# Nanobody replacements at the surface of CutA

The target is the bacterial divalent-cation tolerance protein CutA.

Target sequence: MPQLLIYITASSPDEALAIGETLVGERLAACVNILPGMISMYWWQGEVQQDEECVLIAKTRDTQVESLIARVKELHSYDCPCVVALPIEKGNPAFLQWIDEQTG

Starting nanobody, numbered sequentially along the chain: QVQLVESGGALVQPGGSLRLSCAASGRPLSDLLMRWYRQAPGKEREWVAYIIESGSSTLYEDSVKGRFTISRDDARNTVYLQMNSLKPEDTAVYYCAAVLRKMFRADIYWGQGTQVTVSS

Computed backbone of the complex, before any changes:
Amino acid sequence: MPQLLIYITASSPDEALAIGETLVGERLAACVNILPGMISMYWWQGEVQQDEECVLIAKTRDTQVESLIARVKELHSYDCPCVVALPIEKGNPAFLQWIDEQTG
Amino acid sequence: QVQLVESGGALVQPGGSLRLSCAASGRPLSDLLMRWYRQAPGKEREWVAYIIESGSSTLYEDSVKGRFTISRDDARNTVYLQMNSLKPEDTAVYYCAAVLRKMFRADIYWGQGTQVTVSS
């Protein structure tokens, strides 16, 4: 079964931490990475906005993705949060196996 | 457009219990994600507990799991934080926050904070 990186943006490091702890604790992700200090730019109400946000990267397998997305949407402070999956084409086989062992 | 008033902060002994209250006005609690944060002297503010609008999901920061409980009373428009087995490291100003979700951002409203001190 393919493993995936899930790219998630959060409003703050606190939010990323709360969601990340939940995803790992519920076995929806094998592990997470939290990268604070992300600058986002996007159109909002007719102007380009600039905000400081946080990146949350989850590592999981494809069988968990629907549940992971649903859980993030439930907890996230946005109605339409960025939660997208990127397939892992190749990787260290032991690490990929470990992802499978830690999820489910 | 949302106002939050925390109460219940006090000086307590280690091992003691305390219940904080956060009274919301301006919107029904059912529209809001409710959160507790805390800030110890000289430290950054950190999240403590979250509860979603329906009340069906709660989250706790690892150091408070099993000791703290967030709850809501929609009839009183009030969120609570029950704090048991208090430790000196729980000493902080505790803040209530309300989150009104928007499509790609959030409006966040803060209370004034209530002081909790745990010392022998």

All structures and binding effects described here are computational predictions, with no experimental measurement behind them.

## 1. Y50W

Y50W is predicted to stabilize the complex relative to the starting nanobody. In the binder's CDR2, tyrosine rests against target A18. Tryptophan keeps that contact and also reaches target E15 and L75, while binder R35 gains a hydrogen bond to the backbone of target L75. The larger ring probably covers this helical surface more fully. This candidate becomes the reference, the design on which further replacements are made.

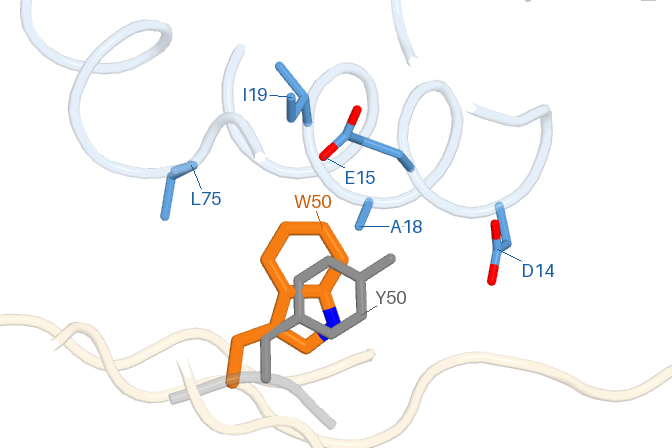
Y50W is shown with the old side chain in gray, the new one in orange, and target D14, E15, A18, I19 and L75 in blue. Here and below, any dashes link polar atoms that lie close in one sampled model; only those that persist from model to model count as bonds in the text.

## 2. L32F + W50Y + I52N

The calculation strongly disfavors L32F + W50Y + I52N. In the reference, binder L32 has no lasting contact, W50 lies against target E15, A18 and L75, and binder I52 meets target E74. The candidate cannot be placed reliably on the target, so its contacts are unknown. Giving up the tryptophan plausibly contributes, but the replacements cannot be judged separately, and none is kept.

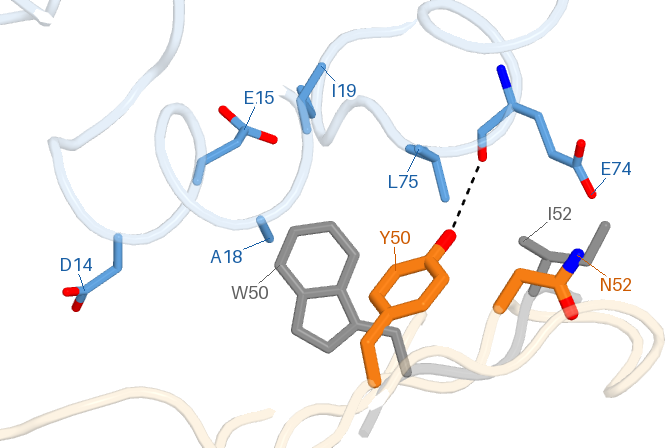
W50Y and I52N are shown with target D14, E15, A18, I19, E74 and L75.

## 3. L59M

L59M leaves the score essentially unchanged. Leucine in CDR2 touches target A18, T22 and L75, whereas methionine touches only T22 and L75. The side chains are hydrophobic and similar in size, which may make them nearly interchangeable in this setting. The reference keeps leucine.

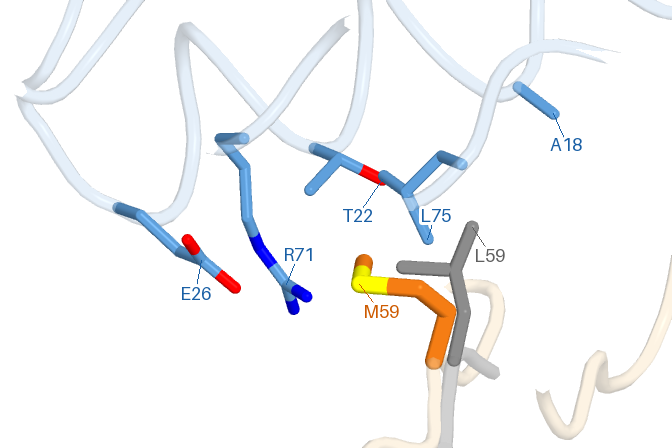
L59M appears beside target A18, T22, E26, R71 and L75.

## 4. W50Y + M103Y + F104P

W50Y + M103Y + F104P is inferior by the score and is set aside. Tyrosine at binder position 50 retains target A18 but gives up E15 and L75. In CDR3, Y103 lies against target Y78 and C80, with a backbone hydrogen bond to D79 in place of methionine's bond to C80. Binder P104 contacts target Y42 and W44, where phenylalanine met W44 and C80.

Neighbors adjust too. The backbone bond of binder K102 moves from target D79 to S77, binder R101 leaves target Y78, and binder R105 leaves target W44. The cost could lie in the smaller ring at 50, the rearranged loop, or both.

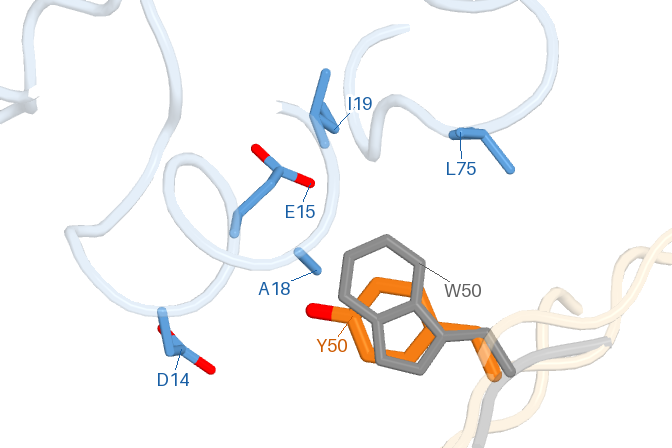
W50Y is drawn with target D14, E15, A18, I19 and L75.

## 5. I52N + M103R + A106P

The calculation favors I52N + M103R + A106P. Binder N52 only grazes target E74, against which isoleucine rested. Binder R103 stays against target C80, adds W44, shifts its backbone hydrogen bond to D79 and forms a salt bridge with that aspartate. Binder P106 extends alanine's contact with target S77 to S11 and Y78.

Elsewhere, backbone hydrogen bonds appear from binder T58 to target R71 and from binder K102 to target S77. Binder F104 trades target C80 for Y42, while binder L59 and R105 lose target A18 and W44, respectively. Charge pairing and a loop stiffened by proline are both plausible benefits, though no single replacement can take the credit. All three enter the reference alongside W50.

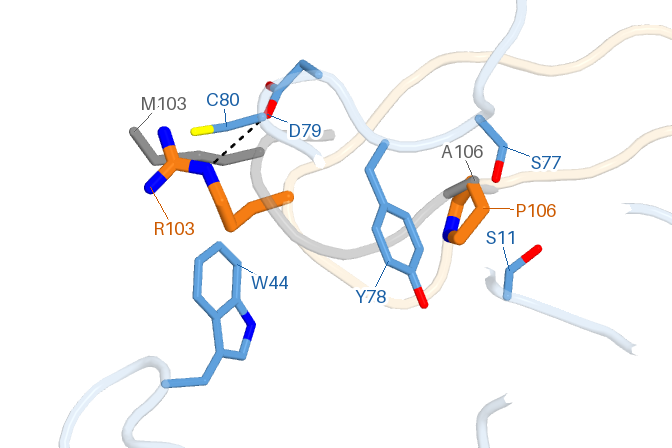
M103R and A106P are shown among target S11, W44, S77, Y78, D79 and C80.

## 6. S57N

S57N is predicted to destabilize the complex greatly. Serine in CDR2 hydrogen-bonds to target R71 and E74 and sits snugly against E74. Asparagine keeps the bonds but loses the close fit, and hydrogen bonds from binder T58 to target R71 and from binder Y37 to target D14 disappear. The longer side chain may nudge the surfaces apart, so serine stays.

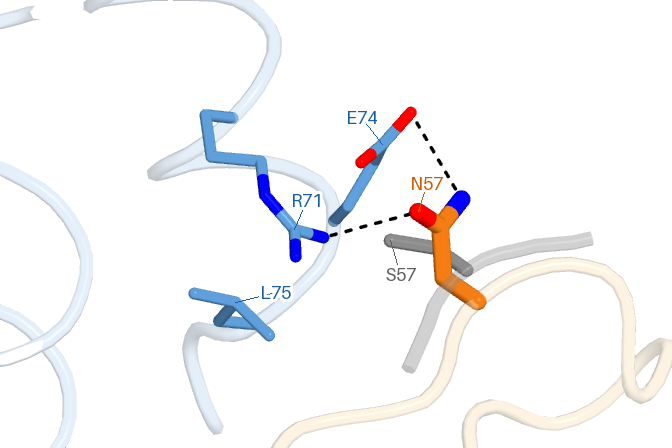
S57N appears with target R71, E74 and L75.

## 7. D31E

With D31E, the calculation shows no clear preference. Neither residue at this CDR1 position makes a persistent contact with the target, and the negative charge is conserved, which probably explains the indifference. The reference retains D31.

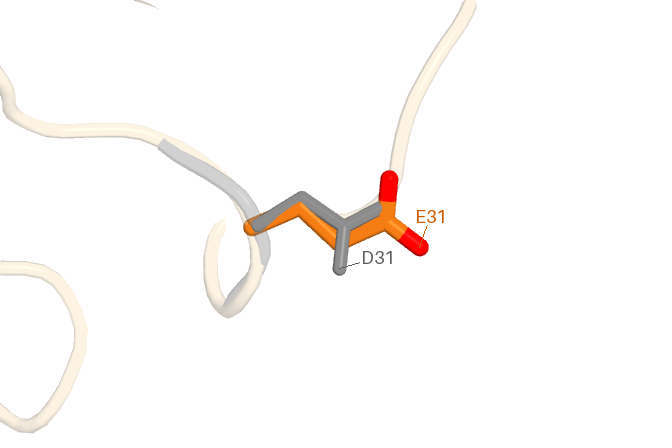
D31E is shown with no target residue near enough to be drawn.

## 8. S57Y

By the score, S57Y is far inferior. Tyrosine lies against target R71, E74 and L75 and hydrogen-bonds to E26, but it forfeits serine's bonds to R71 and E74. Binder T58 again loses its bond to target R71, and binder R101 loses contact with target Y78. Together with S57N, this suggests that the site needs a side chain that is small as well as polar. Serine is kept.

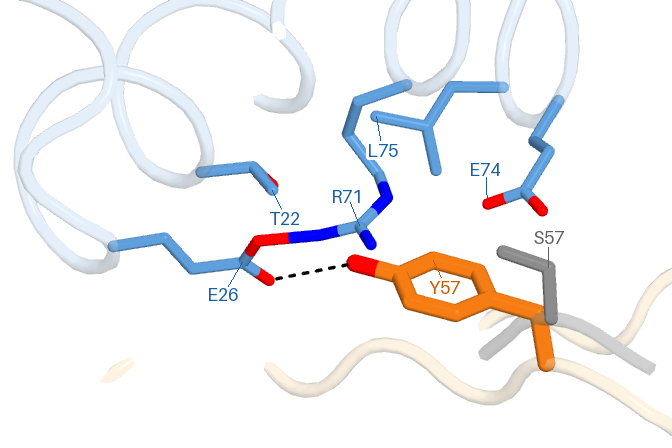
S57Y is drawn beside target T22, E26, R71, E74 and L75.

## 9. P106W

P106W is heavily disfavored by the calculation. Proline in CDR3 nestles against target S11, S77 and Y78, while the tryptophan candidate yields no trustworthy bound arrangement. The bulky ring may not fit, or the loop may miss proline's restraint, but there are no reliable contacts to test either idea. Proline remains.

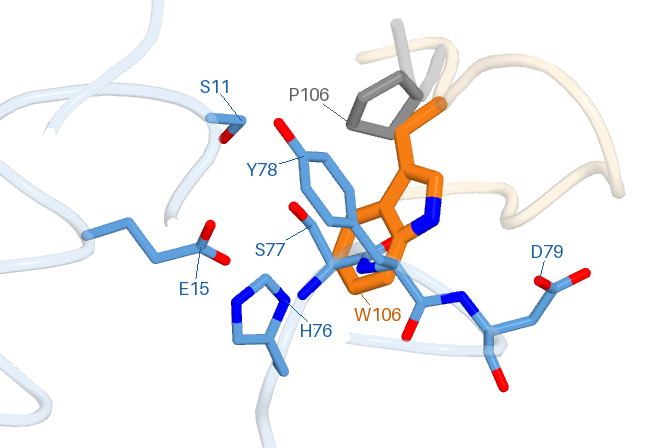
P106W, laid onto the reference's pose, is shown with target S11, E15, H76, S77, Y78 and D79.

## 10. L33R + W50Y + R101K

A large destabilization is predicted for L33R + W50Y + R101K, and the reference stands. Before the change, binder L33 skims target E74 through S77, and binder W50 covers target E15 and A18. Binder R101 hydrogen-bonds to the backbone of target K73, E74 and H76 and lies along S77, Y78 and D79.

Arginine's branched tip suits the carbonyls exposed at the end of a helix, a network lysine would struggle to reproduce. That is only one possible cause, since the replacements come together and the candidate's placement is uncertain.

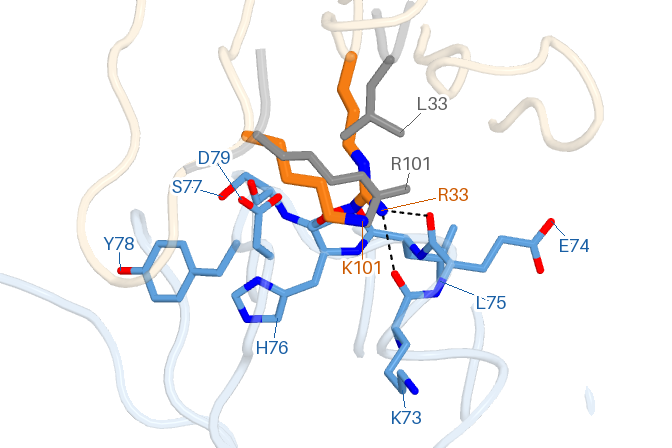
R101K and L33R appear with the target stretch from K73 to D79.

## 11. R35S + L59V + R105G

R35S + L59V + R105G proves far inferior by the score and is dropped. In the reference, binder R35 forms a salt bridge with target E15 and bonds to the backbone of L75. Binder L59 touches target T22 and L75, and binder R105 pairs with target D51. No dependable complex emerges for the candidate. Removing these arginines from an acidic surface is a likely cost, though the shorter valine could also matter.

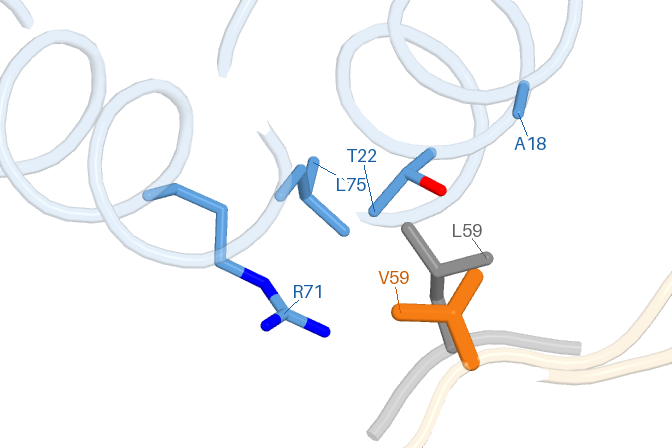
L59V is shown near target A18, T22, R71 and L75.

## 12. V99Q + K102Q + R103Y

The calculation sharply disfavors V99Q + K102Q + R103Y. In the reference's CDR3, V99 touches target S77, and binder K102 pairs backbone to backbone with target S77 and D79. Binder R103 engages target W44, D79 and C80. Losing positive charge near D79 may contribute, but the candidate's position is too uncertain for contacts to explain the result. The reference is unchanged.

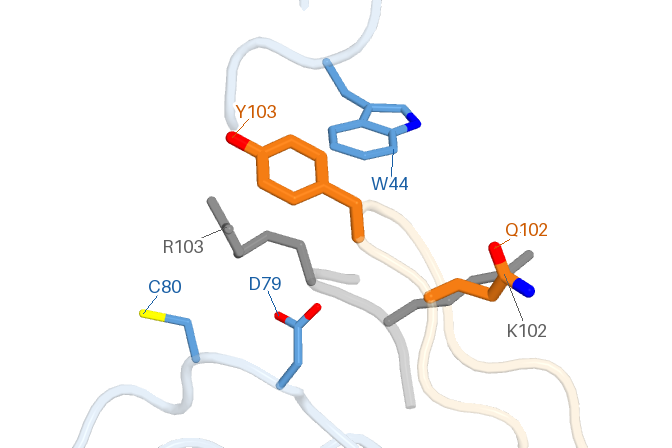
R103Y and K102Q, laid onto the reference's pose, are shown with target W44, D79 and C80.

## 13. L33Y

L33Y is predicted to destabilize the complex severely. Leucine in CDR1 only brushes target E74 through S77, whereas tyrosine presses against L75 and hydrogen-bonds to its backbone. However, binder T58 loses its bond to target R71, and binder R103 loses its salt bridge to target D79. Binder D62 is no longer near the like-charged target E21, but any relief appears insufficient. Accommodating the ring probably disturbs the wider interface, and leucine stays.

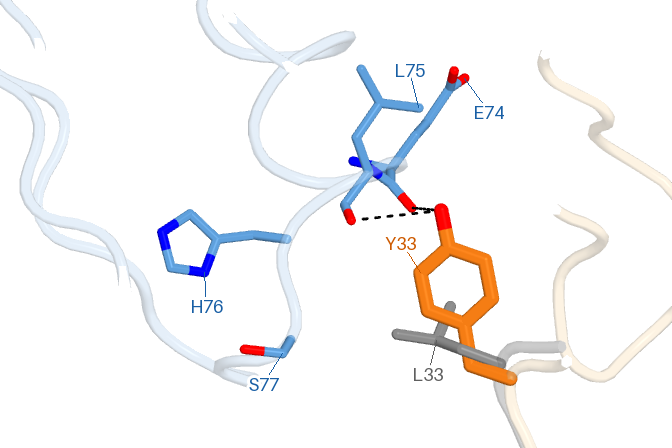
L33Y is drawn with target E74, L75, H76 and S77.

## 14. N52F

N52F comes out far inferior by the score. Asparagine scarcely reaches target E74, while phenylalanine rests on E74 and L75, and binder W50 gains contact with target D14. In exchange, hydrogen bonds from binder R35 to target L75 and from binder T58 to target R71 vanish, and framework residue W47 of the binder leaves target E21. The ring may act as a wedge, gaining local contact at its neighbors' expense. Asparagine is retained.

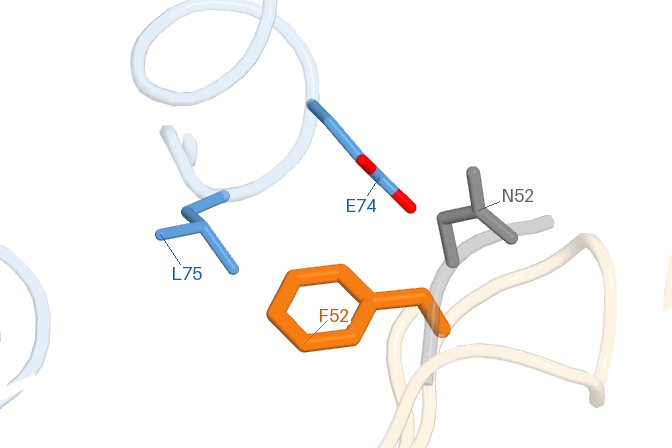
N52F appears beside target E74 and L75.

## 15. R105G

The calculation disfavors R105G. Arginine in CDR3 lies against target D51 and forms a salt bridge with it, whereas glycine makes only a glancing contact with target Y78. The lost charge pair, and perhaps a looser loop, would account for the result, so arginine stays. The penalty is smaller than in candidate 11, suggesting that R35S, L59V or both add to the cost there.

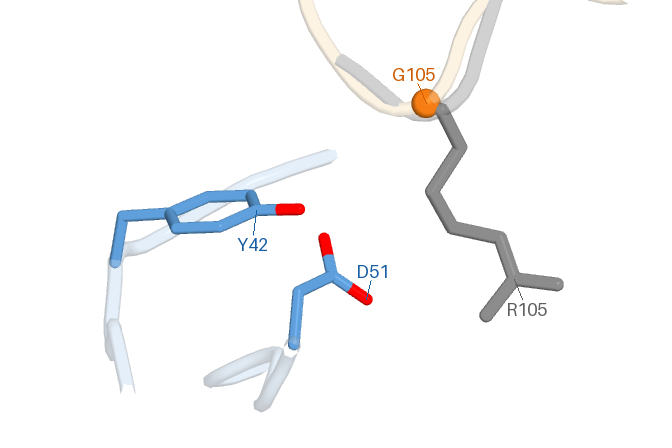
R105G is shown with target Y42 and D51.

## 16. L33Q + L59I + P106I

L33Q + L59I + P106I is expected to destabilize the complex greatly and is not adopted. In the reference, binder L33 lightly borders target E74 through S77, binder L59 meets target T22 and L75, and binder P106 fits against target S11, S77 and Y78. The candidate has no credible docked structure, so the cause is unresolved. Like candidate 9 it removes the proline, but here that change is not isolated.

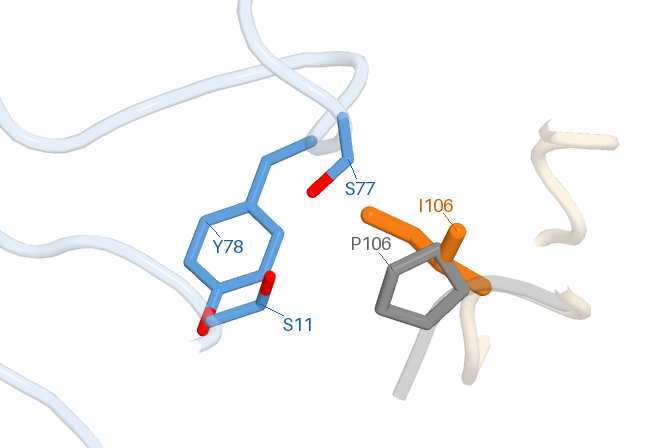
P106I, laid onto the reference's pose, appears with target S11, S77 and Y78.

## 17. L59M

L59M is superior by the score and joins the reference. Methionine keeps leucine's contacts with target T22 and L75 and adds A18. The same replacement is neutral in candidate 3, where leucine already touches A18 and methionine does not. Leucine loses that contact in candidate 5, and the longer, more flexible methionine seems able to recover it. A replacement's value can thus depend on the surrounding sequence.

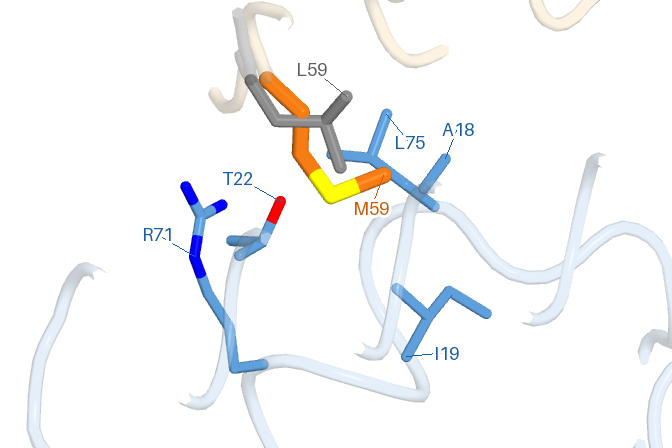
L59M is drawn among target A18, I19, T22, R71 and L75.

## The final design and what CutA asks of a binder

The best design overall carries Y50W + I52N + L59M + M103R + A106P. It is far superior to the start by the score, and its interface is predicted with confidence.

Final sequence: QVQLVESGGALVQPGGSLRLSCAASGRPLSDLLMRWYRQAPGKEREWVAWINESGSSTMYEDSVKGRFTISRDDARNTVYLQMNSLKPEDTAVYYCAAVLRKRFRPDIYWGQGTQVTVSS

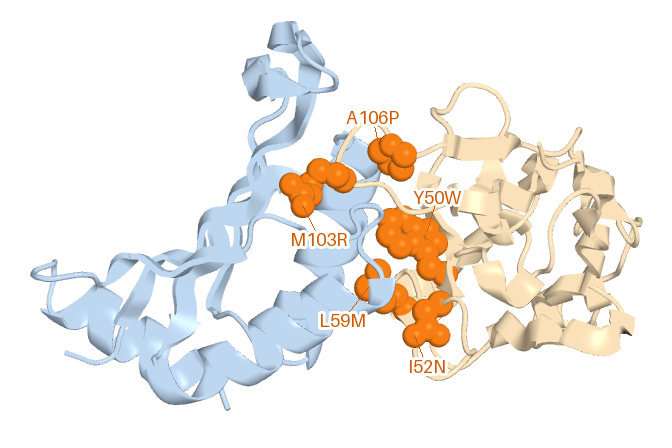
The whole final complex is shown with the target in pale blue, the binder in pale orange, and side chains that differ from the start as orange spheres.

On the target's helical patch around A18, T22 and L75, the predictions favor broad hydrophobic cover: tryptophan at binder position 50, supported by W47, and methionine at 59 in the final setting. Around the patch they favor polar partners, with binder R35 meeting target E15, binder Y37 meeting target D14, and a small serine at binder position 57 bonding to target R71 and E74.

Along the target stretch from K73 to C80, the favored CDR3 offers arginine at 101 to bond with the target backbone, backbone pairing through 102 and 103, and a compact proline at 106. Binder R103 and F104 cover target W44, and arginine at binder position 105 complements target D51.

The predictions argue against stripping out the interface arginines, enlarging S57, or placing aromatic rings at binder positions 33, 52 or 106. The backbone bond from binder T58 to target R71 is worth watching, because its loss accompanies the large penalties for S57N, S57Y, L33Y and N52F. Added bulk appears to pay only where it leaves the surrounding hydrogen bonds intact.